# An antibody Fv against a Myxococcota AbiEii/AbiGii family protein

Target, a nucleotidyl transferase of the AbiEii/AbiGii toxin family: MLDSTPTSGATPRSRSASRPPGRWRRWCGRWRTPMDLPSDLIDLLAEFADEKVEYLLVGGLALALHGLPRFTKDADLWIRDEPENLGRATRALEAFGAPRTTVESLRSAAGLDVVWMGNPPARIDMMKAIPGGDFAQAWATREVVDVGEVAVCLVGRRELIRLKRASGRPQDLIDADRLERSSAD

Starting Fv: VH: EVQLVESGGGVVQPGGSLRLSCVASGFTFSSYAMNWVRQAPGKGLEWVAFVRHELGFKYYAESVRGRFTISRDDSKNTVFLQMDSLRPEDTAIYYCAKEVSLLERRRENKPDEHWGQGTLVTVSS VL: QSALTQPASVSGSPGQSITISCTGTSSDDGLLDKVSWYRQHPGEAPKAIIFDVSKRPSGISNRFSGSKFGNTASLTISGLQAEDEADYYCAARGVDQMMLFGGGTKVTVL

Folding the sequences together gives this model.
């Protein structure tokens, strides 16, 4: 898993990642967290790693991994919108056992469409684009976090702040301000 | 130390209903998908149904689709199989089985697939 | 009627090696990439003896080995012993998490 960094993207730089707030431990140039992610998400991300899918964990769980308290089982995955990467993502979803309709929706999604799966209270959202987002820029500054035995590709703190501010929603602006304040500590 | 104990089997007339239960212990039930697998007398194994843990996806064998419903109650560490419109060909021992996770398969010395001892369902006219 | 085809029976003498085949349809060459094998003694629940083609769970003798070539998986039992007499099933996961079992092979130790 440590060597499963996607071949089409930049390798995370250990020196480019600021120390995350909260209960993080550094090991071999990577951050480790005792925080548990939903087990279905871990299974999916293990399949994404096996297929070398380029993705970034964003949204509420990304806030939690950056040290902001959140109670959510919902996951938001930003998938690089490139035909070969989408092929890898759909193969990973099939191996995971995602519903056939979810896999077909990801193939056909356009623009800012969000493709999702799950039943309340748990849900995984997948998107190819985020308003104001540039995947290549976010990918280059990603953090790779070991959660259990899976290396999770996490959007970097600065990019998460920028995306939240570009959204402009009141809660997103609050989140951005909180992220900025915690990193000043 | 994983244990799966099925119950609820019995004798029922064609067209009737039964609800099977499987109580789990020895592992974090809410983190694993669960299966029902059946075996008719003198026959081979037939997968029946699957339920994913957190995302809750449910899948069924074609032979039971529309008649059987799998569900789970994580607060009781229990998976259920509601069997409606029963037919003589549904006569079988019904096993519940814990799904092996992808991470467990990667740990070659700890694959943790377990089956219960089964509960007998007889559908006779 | 099973999508996975196994011989109905295989027999061998103590100490010999036997092989049980499991053949899928030619339309899905990847079906058997994660094939599993189960052993079932009479009156007991099945027990997994091979995962992912060739991996043995803890506690399973190295006399059991698995392989795959093309659309056929094989389970080999070397040094056949009386306790190996049982029914053996291959299994694979198909579309929409549907698990497919082979028809089963009865192994007889002569």

Binder residues are marked HC (heavy chain) or LC (light chain), and unmarked residues belong to the target. Numbering is sequential along each chain.

The site included an acidic helical face (D40, D43, E47, D50), a largely nonpolar patch (F96, M117, A122, I124), the stretch from G97 to R100, and the pair E149 and V150. CDR-H2 covered D40 and the nonpolar patch, CDR-H3 reached D50 and E149, and CDR-L3 met G97 and R100. All structures and outcomes here are a model's predictions, unverified by experiment.

## CDR-H2 and the neighbouring light chain

The design bearing HC L55->F/LC K34->R/LC D96->G was predicted to stick far worse than the starting Fv, which remained the working design. HC L55 had nestled against F96, A122 and I124, and LC D96 had formed a salt bridge with R100. The variant could not be placed reliably, so crowding by phenylalanine and loss of the charge pair were only possible explanations.

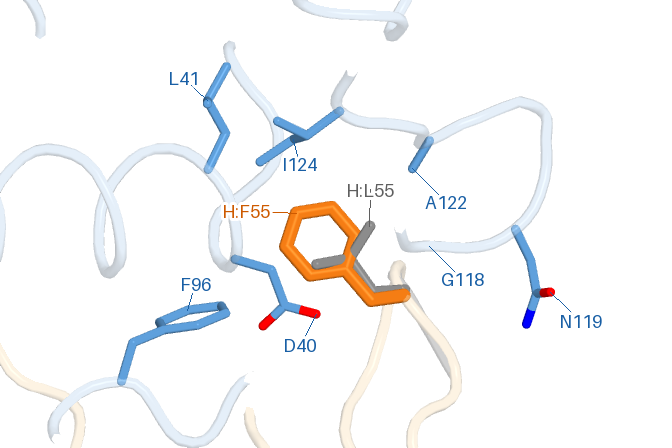
HC L55->F near target D40, F96 and I124, with the old side chain gray, the new one orange and target residues blue. Only one of the repeated predictions is pictured each time, with dashes for its possible hydrogen bonds; the text counts only contacts that most of the models share.

With HC F57->L/LC Q97->S in place, the binder outperformed the working design in the model and replaced it. The smaller HC L57 kept P99 but gave up M117, while HC Y59 gained packing against P99. LC S97 hydrogen-bonded to the G97 backbone, where glutamine had simply rested against that residue. Either change could have supplied the benefit.

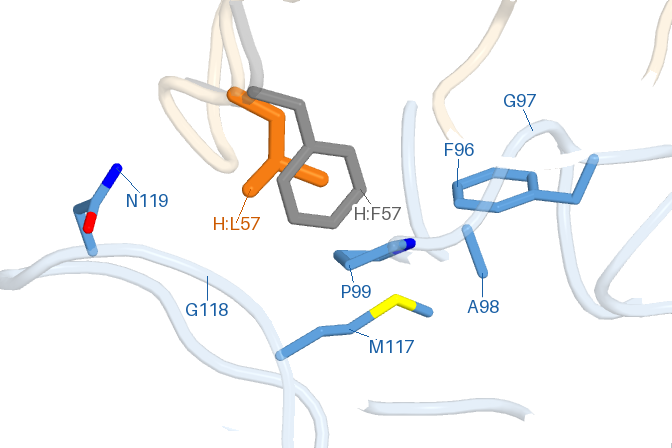
HC F57->L beside target P99 and M117.

For HC R52->N/HC L57->F/LC V95->I, the predicted verdict was a severely impaired binder with no dependable pose. HC R52 had paired with D40 and contacted F96, HC L57 had met P99, and LC V95 had touched E94 and R100. Since the starting Fv had docked with HC F57, suspicion fell more on the other changes, particularly the lost positive charge.

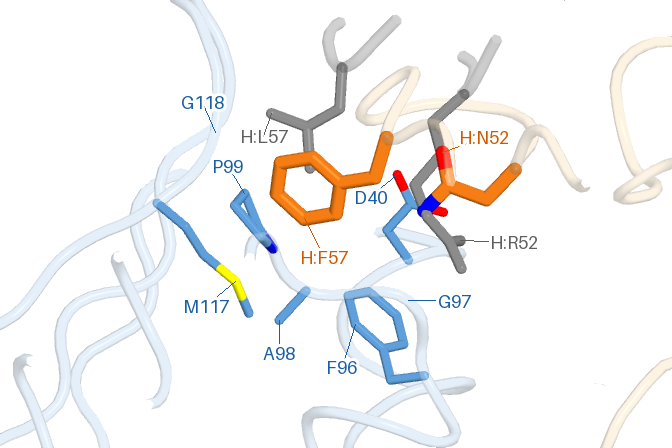
HC R52->N/HC L57->F with target D40, F96 and P99.

## Around CDR-H3 and the acidic face

The HC L102->R variant's engagement with the target likely faded sharply. Leucine had lain against A46, E47 and D50. Arginine formed salt bridges with E47 and D50, apparently a good match, but HC L103 shifted from A46 and E149 toward I42, and HC R52 lost its hydrogen bond to F96. Those disturbances may have outweighed the new pairing.

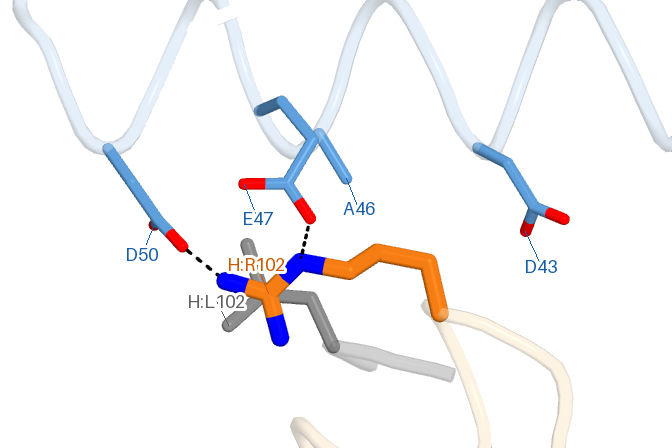
HC L102->R among target D43, A46, E47 and D50.

The binder bearing HC L55->P/HC L102->F/LC G94->M was expected to hold far more weakly than the working design, and its placement was uncertain. Proline lacks an amide hydrogen and may have disrupted the backbone bonding of HC L55 to D40 and N119. Added bulk at HC 102, on the acidic face, or at LC 94, which had grazed E94 and G97, could also have contributed.

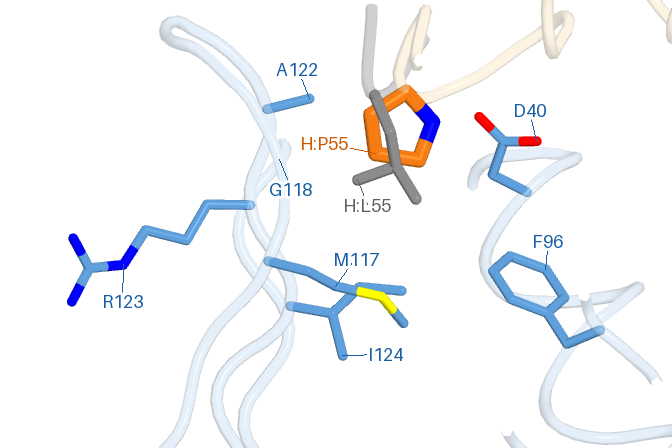
HC L55->P laid onto the earlier pose, near target D40, F96 and I124.

With HC R106->Y in place, the modelled binder fell far short of the working design. The salt bridge to D50 gave way to glancing contact, the pose shifted, and HC L103 left A46 and V150. The arginine's charge probably helped hold CDR-H3 in position.

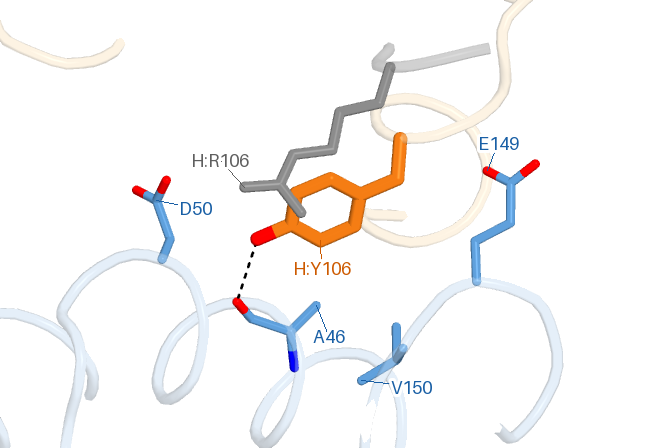
HC R106->Y near target D50 and E149, with the old binder laid onto the new pose.

## Around the target's G97 to R100 stretch

For LC D96->E, the computed verdict was an improved binder, and the change was carried forward. Glutamate kept the packing against P99 and R100 and the hydrogen bond to the R100 backbone, but lost the salt bridge and a backbone bond to A98. Local contacts did not explain the gain, though renewed hydrogen bonds from HC H53 to S39 and D40 may have helped.

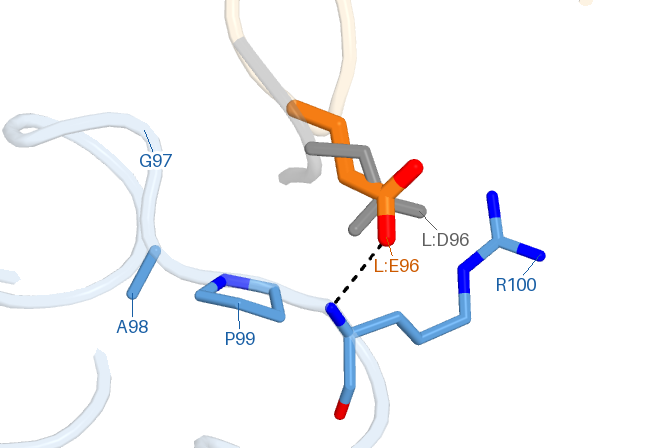
LC D96->E beside target A98, P99 and R100.

Engagement likely dropped steeply with HC L57->K/HC Y59->L, which yielded no trustworthy pose. Both original residues had leaned on P99, and the tyrosine had also hydrogen-bonded to the G97 backbone. A charge beside the nonpolar proline ring and the missing hydroxyl were both plausible costs.

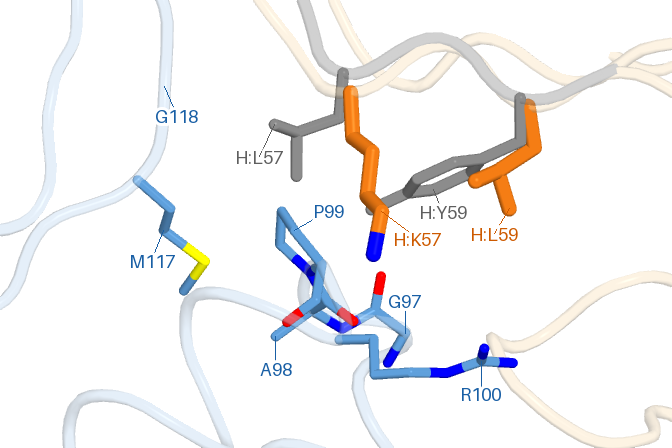
HC L57->K/HC Y59->L laid onto the earlier pose, around target G97 and P99.

The design bearing HC E54->G/LC E96->D/LC S97->Q was predicted to stick less well than the working design. HC E54 had hydrogen-bonded to the backbone of S39 and D40 despite the nearby like charge, whereas glycine hardly reached the target. The LC reversions restored the R100 salt bridge and G97 packing, but also undid changes from earlier improvements, so glycine could not take all the blame.

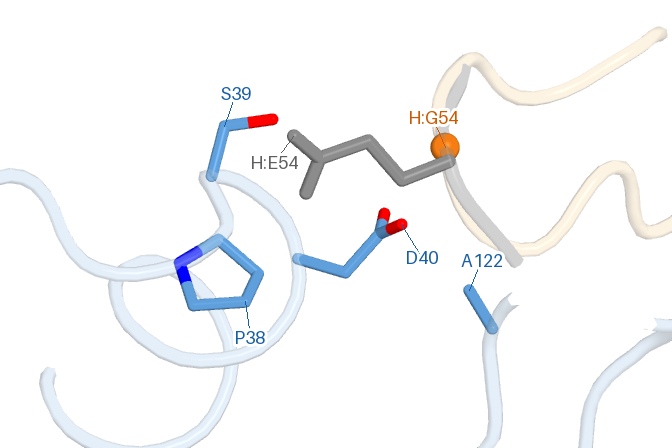
HC E54->G next to target P38, S39 and D40.

With LC S97->Y in place, the binder underperformed the working design in the prediction. Serine by then only brushed F96 and G97, and tyrosine packed against both. However, HC L103 lost A46 and V150, suggesting that fitting the ring came at the expense of CDR-H3.

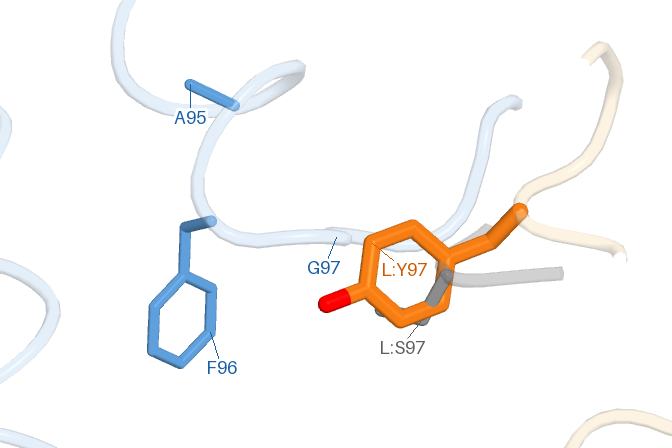
LC S97->Y beside target A95, F96 and G97.

The modelled verdict on HC Y59->S/HC S101->T/LC E96->Q was an impaired binder. The short HC S59 lost tyrosine's hold on G97 and P99, and LC Q96 kept only packing against R100. HC 101 skimmed D43 as before. The pose shifted and brought HC R65 near R100, possibly adding repulsion.

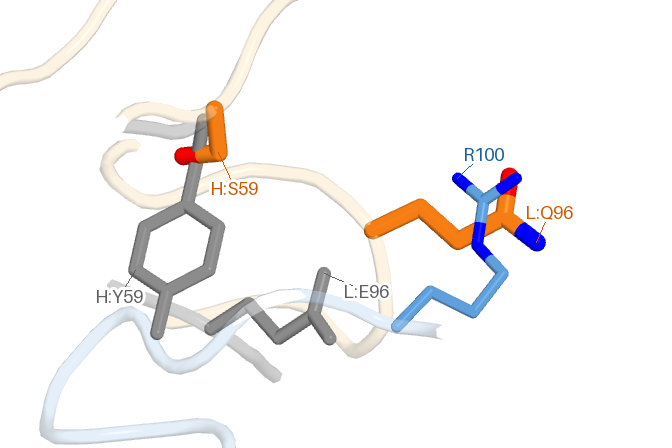
HC Y59->S/LC E96->Q with target R100, the old binder laid onto the new pose.

## Across the heavy-chain loops

The HC R52->W/HC L55->F/HC R107->K variant's engagement likely weakened greatly, and it docked differently. Tryptophan still touched D40 and F96 but could not replace the salt bridges to D40 and D43. HC F55 largely left the nonpolar patch, and HC K107 lost E149 despite keeping its charge. The individual costs could not be separated.

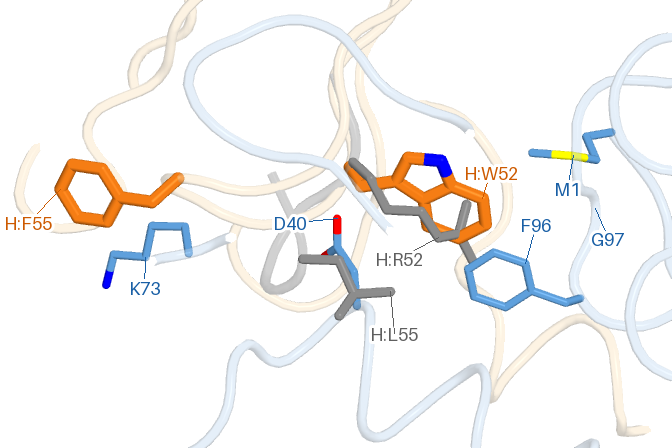
HC R52->W/HC L55->F near target D40, K73 and F96, with the old binder laid onto the new pose.

The binder bearing HC S31->K/HC L102->P/LC V35->A was predicted to stick better and became the working design. HC K31 packed against S39, which serine had only grazed, and HC P102 added D43 to leucine's contact with E47, although HC L103 lost A46. LC 35 made no lasting target contact in either form. Proline may have steadied the loop, and lysine may have suited the acidic surroundings, but neither was tested alone.

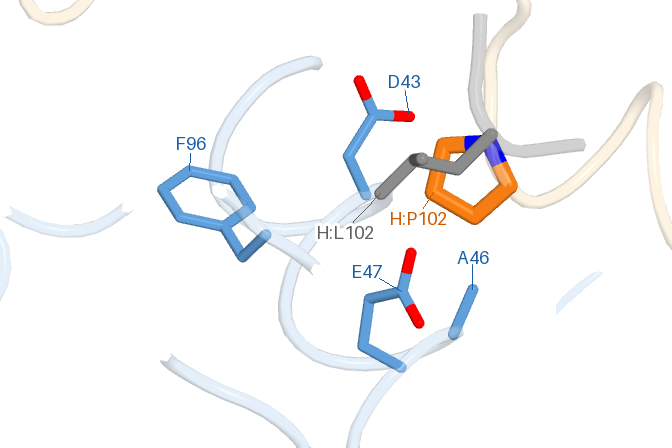
HC L102->P beside target D43, A46 and E47.

With HC L57->K alone, the binder was computed to fall far below the working design, and no reliable pose emerged. Leucine had rested on P99, so a charged side chain probably suited this nonpolar spot poorly. Lysine might therefore have been enough to explain the earlier HC L57->K/HC Y59->L result.

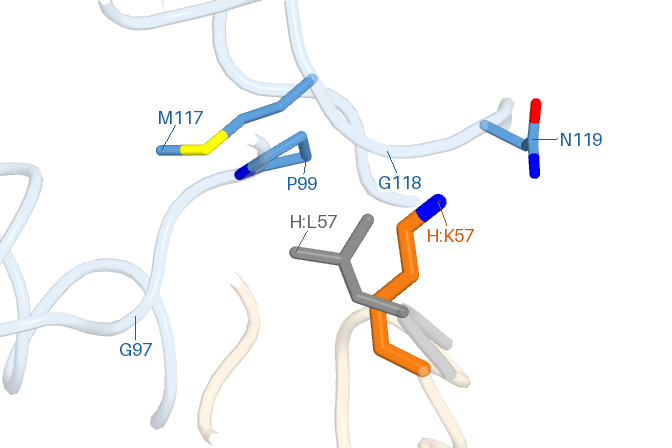
HC L57->K near target P99, M117 and N119.

## The whole interface

The best design overall: VH: EVQLVESGGGVVQPGGSLRLSCVASGFTFSKYAMNWVRQAPGKGLEWVAFVRHELGLKYYAESVRGRFTISRDDSKNTVFLQMDSLRPEDTAIYYCAKEVSPLERRRENKPDEHWGQGTLVTVSS VL: QSALTQPASVSGSPGQSITISCTGTSSDDGLLDKASWYRQHPGEAPKAIIFDVSKRPSGISNRFSGSKFGNTASLTISGLQAEDEADYYCAARGVESMMLFGGGTKVTVL

It carried HC S31->K/HC F57->L/HC L102->P/LC V35->A/LC D96->E/LC Q97->S. Its interface was modelled with confidence, and it was predicted to bind far better than the starting Fv.

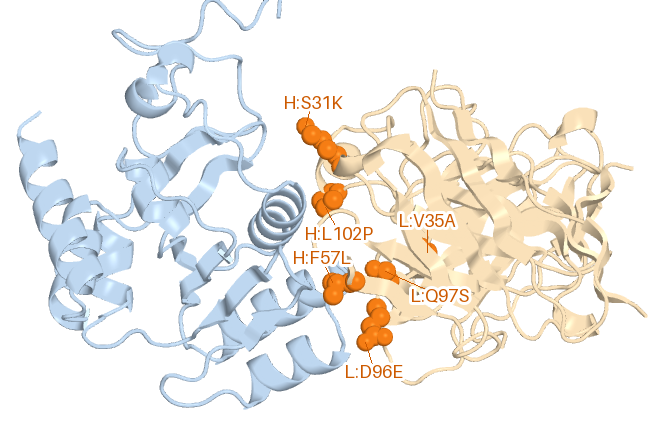
The final complex, with the target pale blue, the binder pale orange and side chains that differ from the start as orange spheres.

The predictions favored arginines facing the target's acids: HC R52 at D40 and D43, HC R106 at D50, and HC R107 at E149, though only HC R106 was tested alone. They favored leucines at HC 55, on the nonpolar patch, and HC 57, against P99, flanked by hydrogen bonds from HC H53, HC E54 and HC Y59. Glutamate was preferred to aspartate at LC 96, a small serine suited LC 97, and proline at HC 102 and lysine at HC 31 were part of a favorable combination.

The clearest things to avoid were lysine at HC 57, arginine at HC 102, and tyrosine at HC 106 or LC 97. Phenylalanine and proline at HC 55 were suspect, but appeared only alongside other changes. Extra salt bridges or packing did not guarantee a predicted gain, so a new contact was best judged by what it displaced elsewhere.